The target was a GAF domain-containing protein from Roseococcus.

Target sequence: MSFDRLAQALAQPGQPEVALKAIQNACQELIGHKLFTILILDHARGLNSRFYTSHPAEYPVGGFKPIDPTREFYEIVVNQGEPRYLRDRETIIRTFPDHPAILGLGCESGVNMPVRWNGRTLGSLNLLHEAGYYGPQHRPVLNVLAGLSIAPFLSIIESQIA

Starting binder sequence: GDEERARYEEVKARYFAFIPEVPEARGRDAPPLTKRDLEAAFAPDPDDYRLYQEYLELQREFGGEDI

Modelled complex:
């Protein structure tokens, strides 16, 4: 079972890399994605980082960049702690300056699933796919995947930010 | 056009240079900034408030998120 495999991976040496790959794999098996990324948040400085990508050549990781508090990601995912769904190509284009790379991978929809601990969003699991792929029906599985991601996210934050 | 995008990048740079000065952004345990916090921070100085308003207008056309 994909959850069991992810849980077993969390116990292995080589962290956080082993866990991040296992999370990508579980997300693929249980939901599906054409692009998977992880954002990590630095609340003290108001920054985020694409810390993981399934496609490092086409859509690489990045350093810490400011989170814009006037944008929907901040309000919904960071502030409210709720998943945010992006339904179609037009929305991807309007939302992401990086959209040529995203569209080039065949992605025209996405979801940001917050990974939350102690009332705060640590970061997000980001899954992207063809138009109309993600919706509220995916929330129960995303809840469990986000829960299993807390320890790896805290480990990254502790080593990279604190 | 190109001139409008260049203006956006200039205004964005000034806006994000201002954000670390917002008292509510201090400390690792601080709650996330809200739109109300931003309004309160920019409002006292008319030039800062004008900058904030200009940023909001331009970011509707040119702004974006990371993922």
């Amino acid at each position: 079972m994909s959850f069991d495999r992810l849980a077993q991976a969390l116990a292995q040496p080589g962290q956080p890399e082993v866990a991040l790959k296992a999370i990508q794999n579980a997300c693929q098996e249980l939901i599906g994605h054409k692009l998977f990324t992880i954002l990590i948040l630095d609340h003290a400085r108001g920054l985020n980082s694409r810390f993981y990508t399934s496609h490092p050549a086409e859509y690489p990781v990045g350093g810490f960049k400011p989170i814009d508090p006037t944008r929907e990601f901040y309000e919904i995912v960071v502030n409210q702690g709720e998943p945010r769904y992006l339904r179609d190509r037009e929305t991807i284009i309007r939302t992401f300056p990086d959209h040529p790379a995203i569209l080039g991978l065949g992605c025209e929809s996405g979801v940001n699933m917050p990974v939350r601990w102690n009332g705060r969003t640590l970061g997000s699991l980001n899954l992207l796919h063809e138009a109309g792929y993600y919706g509220p029906q995916h929330r129960p599985v995303l809840n469990v995947l986000a829960g299993l991601s807390i320890a790896p996210f805290l480990s990254i934050i502790e080593s990279q930010i604190a | 056009g190109d001139e409008e995008r260049a203006r956006y990048e200039e205004v964005k740079a000034r806006y994000f240079a201002f954000i670390p000065e917002v008292p509510e952004a201090r400390g690792r345990d601080a709650p996330p900034l809200t739109k109300r916090d931003l309004e309160a921070a920019f409002a006292p100085d008319p030039d800062d408030y004008r900058l904030y308003q200009e940023y909001l207008e331009l970011q509707r056309e040119f702004g974006g998120e990371d993922i």

All structures and binding effects described here were computed, and none was measured.

## Variant 1: Positions 15 and 29

Following Tyr15Ala + Asp29Ala in the binder, the complex was predicted to be about equally stable. The starting design had no reliable placement on the target, and neither alanine made a lasting contact. The starting design was kept.

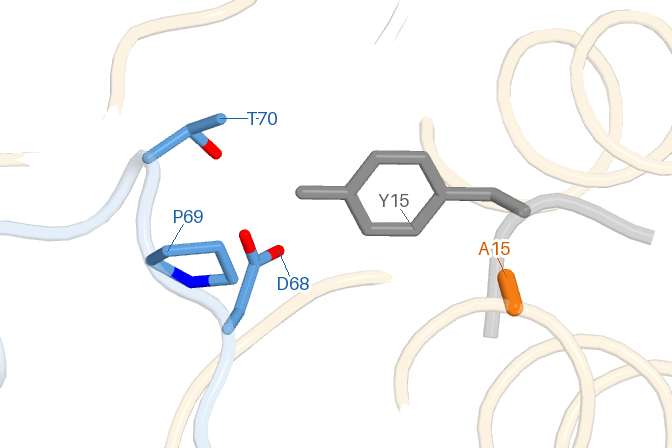
Tyr15Ala with target Asp68, Pro69 and Thr70, in close-up colours of gray for the old side chain, orange for the new and blue for the target. The close-ups each come from a single predicted structure, whose polar contacts are dashed; the text counts only contacts that most of the models share.

## Variant 2: Positions 55 and 65

With Tyr55Arg + Glu65Trp, the binder underperformed the starting design in the prediction. Neither sequence docked convincingly, so contacts could not explain the decline. Both replacements were dropped.

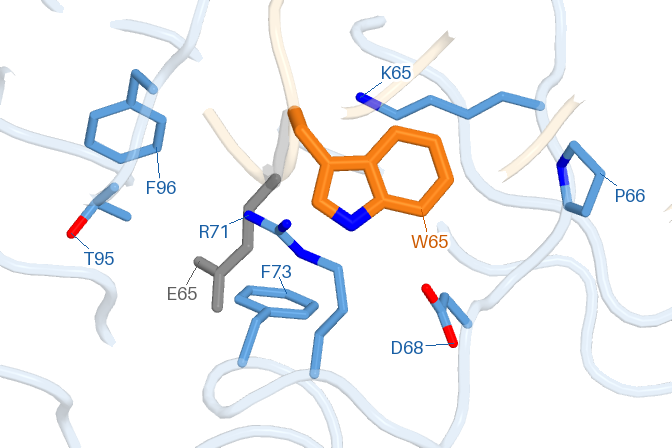
Glu65Trp with target Arg71, Phe73, Thr95 and Phe96.

## Variant 3: Positions 15 and 66

Per the model, Tyr15Phe + Asp66Leu greatly boosted affinity. The binder now settled into a defined position: Phe15, in its first helix, rested against target Pro69 and Thr70, while its loop residue Leu66 packed against target Leu39, Asn48 and Ser49. Removing a hydroxyl and a charge plausibly made these surfaces easier to bury, although the two effects were not separated. This became the best design so far.

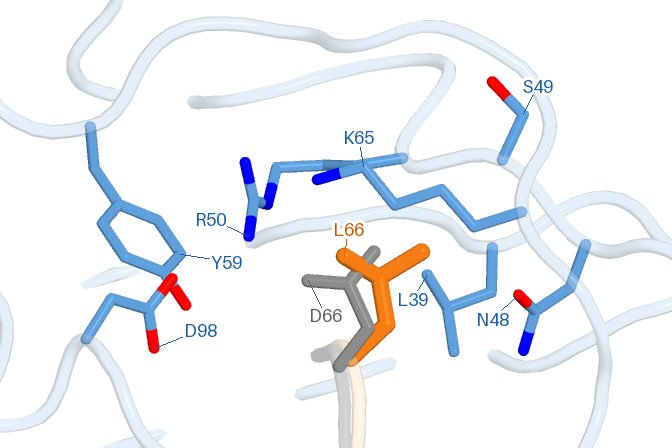
Asp66Leu with target Leu39, Asn48 and Ser49.

## Variant 4: Positions 15 and 34

Under Phe15Trp + Thr34Val, the computed interaction was disfavoured. The binder shifted, and Trp15 failed to keep the packing on target Pro69 and Thr70. Binder Phe16 also left target Asp68 and Pro69. Position 34 merely exchanged a glancing contact with target Asn79 for one with Tyr74. The larger indole ring may have fitted poorly, and the pair was discarded.

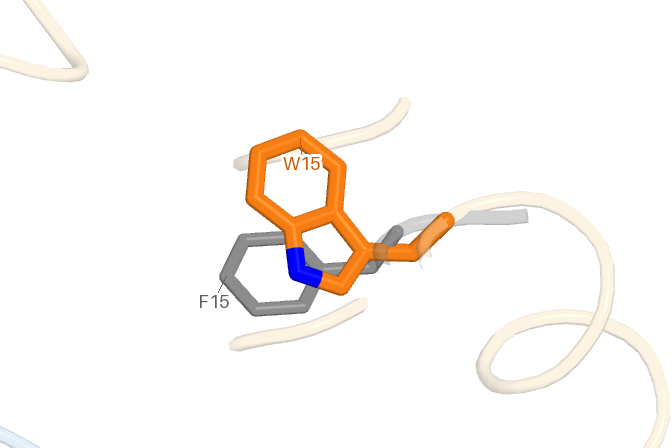
Phe15Trp, with the old binder overlaid on the new pose and no target residue near enough to draw.

## Variant 5: Positions 20 and 59

Following Pro20Phe + Gln59Ser, the modelled complex was more stable. Binder position 20 had no persistent contact before or after, and Ser59, like the glutamine, hydrogen-bonded to target Arg71. Binder Arg28 gained packing on target Ala44, but other contacts with target Pro69 and Arg71 disappeared. The contacts thus gave no clear explanation, though removing a proline may have steadied the first helix. Both replacements were carried forward.

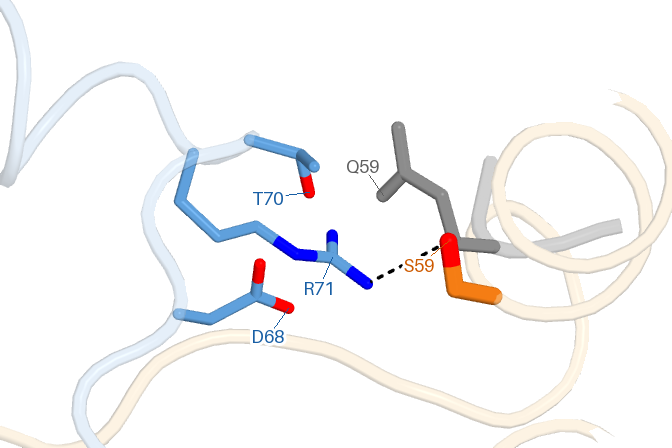
Gln59Ser with target Asp68, Thr70 and Arg71.

## Variant 6: Positions 15 and 29

Carrying Phe15Leu + Asp29Asn, the binder was predicted to fall far below the best design so far. Its Phe15 had packed on target Thr70, and its Asp29 backbone had hydrogen-bonded to target Arg120; now no dependable pose remained. Since asparagine offers the same backbone, loss of the ring was the likelier, though unproven, cause. Neither replacement was kept.

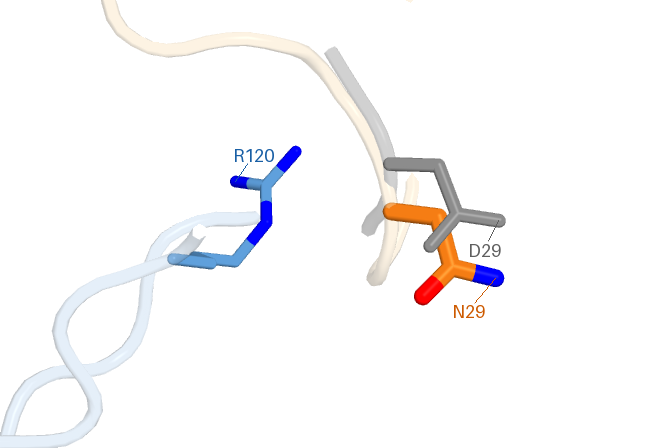
Asp29Asn with target Arg120.

## Variant 7: Position 55

According to the model, Tyr55Thr sharply lowered affinity. From the binder's third helix, the tyrosine had hydrogen-bonded to target Asp68 and packed against both Asp68 and Thr70. Threonine made no stable contact, presumably because its hydroxyl sat on too short a side chain. A new hydrogen bond from binder Ser59 to target Asp68 did not compensate, and Tyr55 was retained.

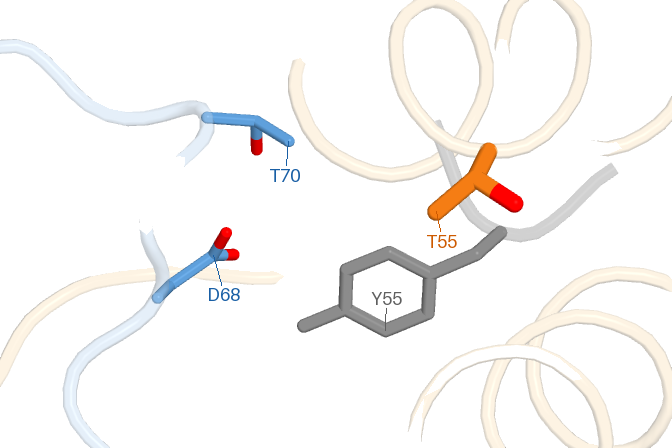
Tyr55Thr with target Asp68 and Thr70.

## Variant 8: Positions 65 and 67

Under Glu65Gln + Ile67Val, the predicted interaction was strongly disfavoured. Binder Glu65 had formed a salt bridge with target Arg84 and hydrogen bonds to the backbone of target Glu72 and Phe73. Neutral glutamine kept the surrounding packing, but lost those two backbone bonds and held Arg84 by only a hydrogen bond. Binder Val67, one carbon smaller than isoleucine, no longer reached target Leu128. Either loss could have mattered, and both replacements were rejected.

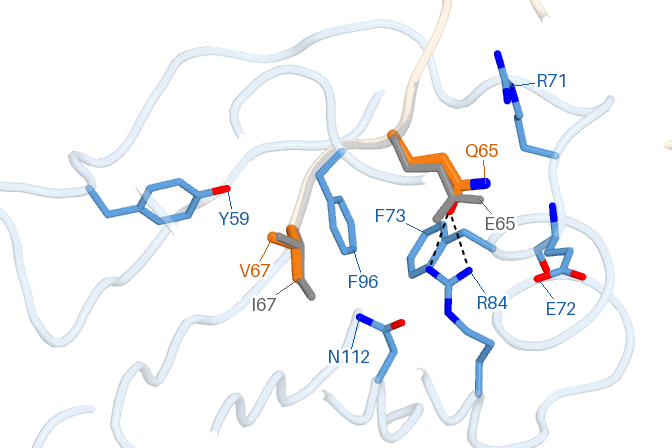
Glu65Gln + Ile67Val with target Tyr59, Glu72, Phe73, Arg84 and Phe96.

## Variant 9: Positions 28 and 59

Following Arg28Gly + Ser59Glu, the computed complex was much less stable. Binder Gly28 kept the backbone hydrogen bond to target Arg120 but gave up packing on target Ala44. Binder Glu59 gained a salt bridge with target Arg71, yet also lay close to the negative charge of target Asp68. Repulsion there, or a loop loosened by glycine, may have outweighed the new bridge. The variant was set aside.

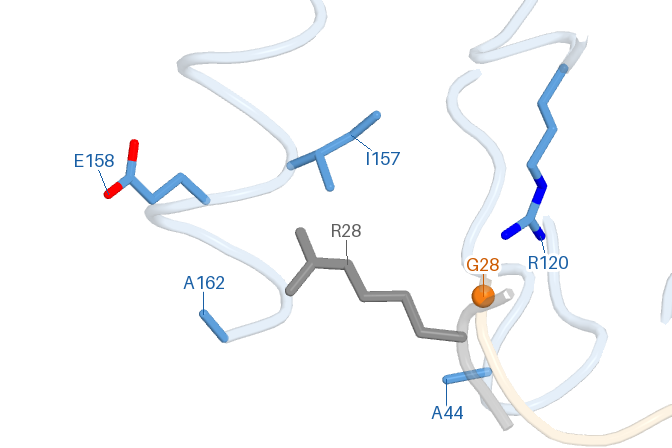
Arg28Gly with target Ala44 and Arg120.

## Variant 10: Positions 15 and 65

With Phe15Met + Glu65Ala, the binder greatly underperformed the best design so far in the model, and its placement became uncertain. Alanine could supply neither the glutamate's charge nor its broad packing on target Arg71, Phe73, Thr95 and Phe96. Methionine also removed the ring that had met target Thr70. The individual costs were unresolved, and neither replacement was adopted.

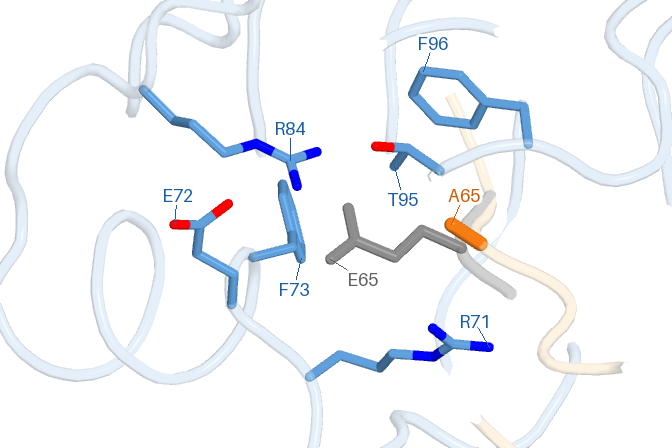
Glu65Ala with target Arg71, Phe73, Arg84 and Phe96.

## Variant 11: Positions 16 and 65

Per the model, Phe16Tyr + Glu65Leu greatly lowered affinity. No convincing pose was found. Binder Phe16 had packed on target Pro66 and Asp68, where an added hydroxyl might have been awkward. Leucine restored bulk at binder position 65 relative to alanine, but could not pair with target Arg84, consistent with that site needing a carboxylate. The pair was dropped.

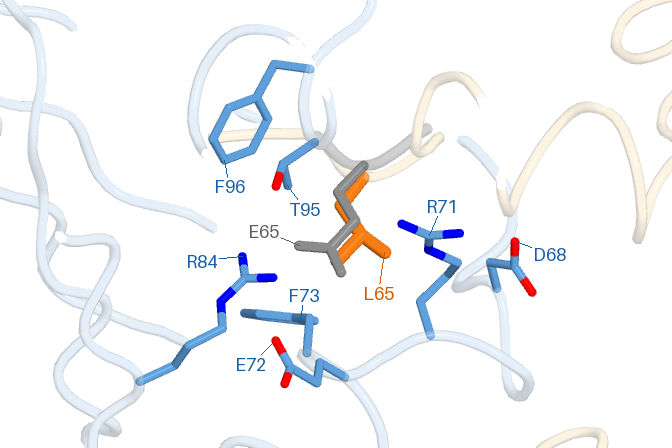
Glu65Leu with target Glu72, Phe73, Arg84 and Phe96.

## Variant 12: Positions 28 and 29

Under Arg28Met + Asp29Gln, the predicted interaction was essentially unaffected. Both binder residues lost their backbone hydrogen bonds to target Arg120, which Gln29 only brushed, and Met28 left target Ala44. Meanwhile, binder Phe15 and Phe16 regained packing on target Pro69. Either that offset the losses or these loop contacts contributed little. The best design so far was unchanged.

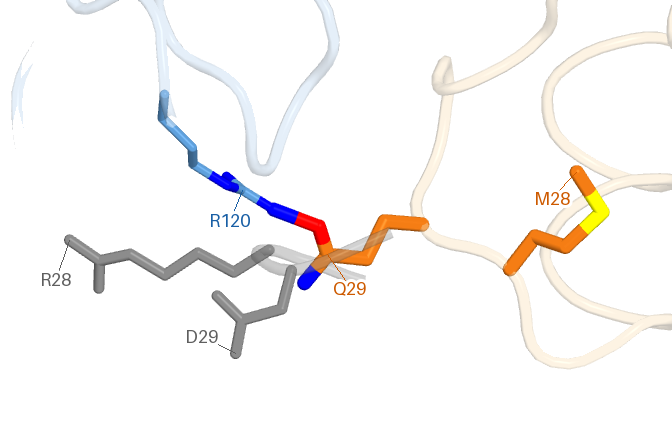
Arg28Met + Asp29Gln with target Arg120, the old binder overlaid on the new pose.

## Variant 13: Position 23

Following Pro23Ile, the modelled complex was much more stable. The proline had made no lasting contact, and isoleucine only grazed target His43, Ala44 and Gly46. However, binder Phe20 now packed on target Leu47 and Pro66, and binder Pro32 on target Val78, while binder Arg28 lost its bond to target Arg120. The benefit was probably indirect: proline lacks a backbone NH, and replacing it may have helped the first helix seat its other side chains. This became the best design so far.

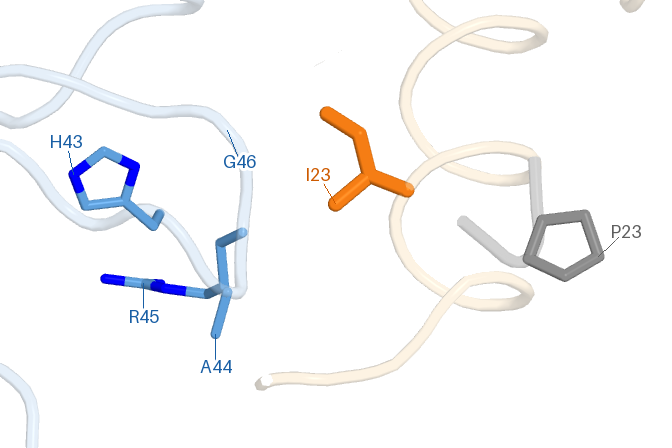
Pro23Ile with target His43, Ala44, Arg45 and Gly46, the old binder overlaid on the new pose.

## Variant 14: Positions 16 and 20

Bearing Phe16Ala + Phe20Met, the binder was predicted to fall far short of the best design so far. Its Ala16 still touched target Pro66 but not Asp68. Its Met20 kept target Leu47, exchanging Pro66 for Arg45 and Gly46. Two broad rings probably covered this surface better than a methyl group and a flexible chain. Both phenylalanines stayed.

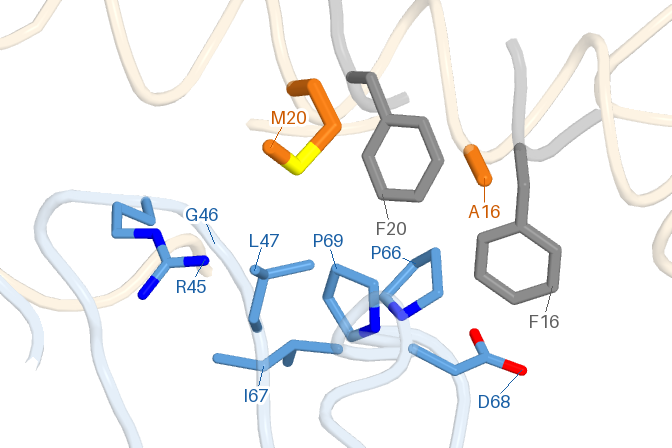
Phe16Ala + Phe20Met with target Leu47, Pro66 and Asp68.

## Variant 15: Positions 16 and 66

According to the model, Phe16Leu + Leu66Glu steeply lowered affinity. Binder Leu16 lost target Asp68, and binder Phe20 lost its packing too. Binder Glu66 abandoned target Leu39, Asn48 and Ser49 for salt bridges with target Arg50 and Lys65, near the like-charged Asp98. As with variant 9, new salt bridges did not ensure a gain; here they may not have repaid the lost packing. The variant was discarded.

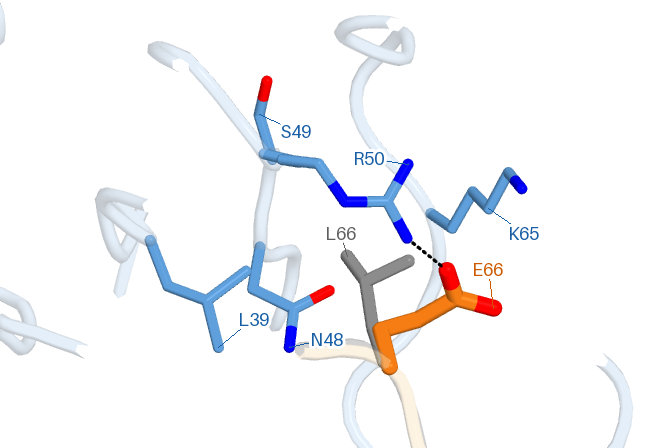
Leu66Glu with target Leu39, Asn48, Ser49, Arg50 and Lys65.

## Variant 16: Positions 56 and 63

Under Leu56Ile + Gly63Ile, the computed interaction was disfavoured. Binder position 56 packed on target Thr70 either way. Binder Gly63 had only skimmed target Arg71 and Pro97, whereas Ile63 packed on Arg94, Phe96 and Pro97. However, binder Pro32 and Leu33 lost packing on target Tyr74, and Leu33 its bond to target Asn79. The added bulk may have displaced the binder. Neither replacement was kept.

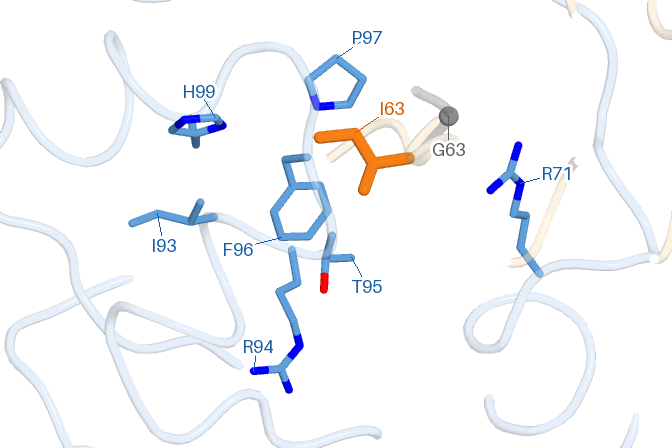
Gly63Ile with target Arg71, Arg94, Phe96 and Pro97.

## What the target wanted

The best design overall was variant 13, carrying Tyr15Phe + Pro20Phe + Pro23Ile + Gln59Ser + Asp66Leu. It had a confidently modelled interface and was predicted to bind far better than the start.

Final binder sequence: GDEERARYEEVKARFFAFIFEVIEARGRDAPPLTKRDLEAAFAPDPDDYRLYQEYLELSREFGGELI

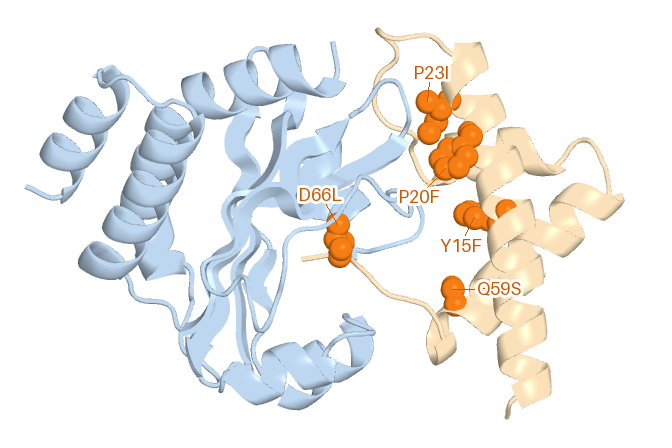
The final complex, with the target in pale blue, the binder in pale orange and side chains differing from the start as orange spheres.

The predictions favoured phenylalanines at binder positions 15, 16 and 20, covering target Thr70, Asp68, Pro66 and Leu47, with isoleucine in place of proline at 23. They favoured tyrosine at 55, reaching target Asp68. In the binder's tail, they favoured glutamate at 65 for target Arg84 and the nearby backbone, leucine at 66 against target Leu39, and isoleucine at 67 against target Tyr59, Phe96 and Leu128. Binder Pro32 and Leu33 added contacts around target Tyr74, while positions 28 and 29 seemed more tolerant.

Shortening binder Tyr55 was clearly disfavoured. The other predicted warnings came from paired replacements and were less certain: avoid exchanging the three phenylalanines, neutralising Glu65, placing acids at 59 or 66, or adding bulk at 63.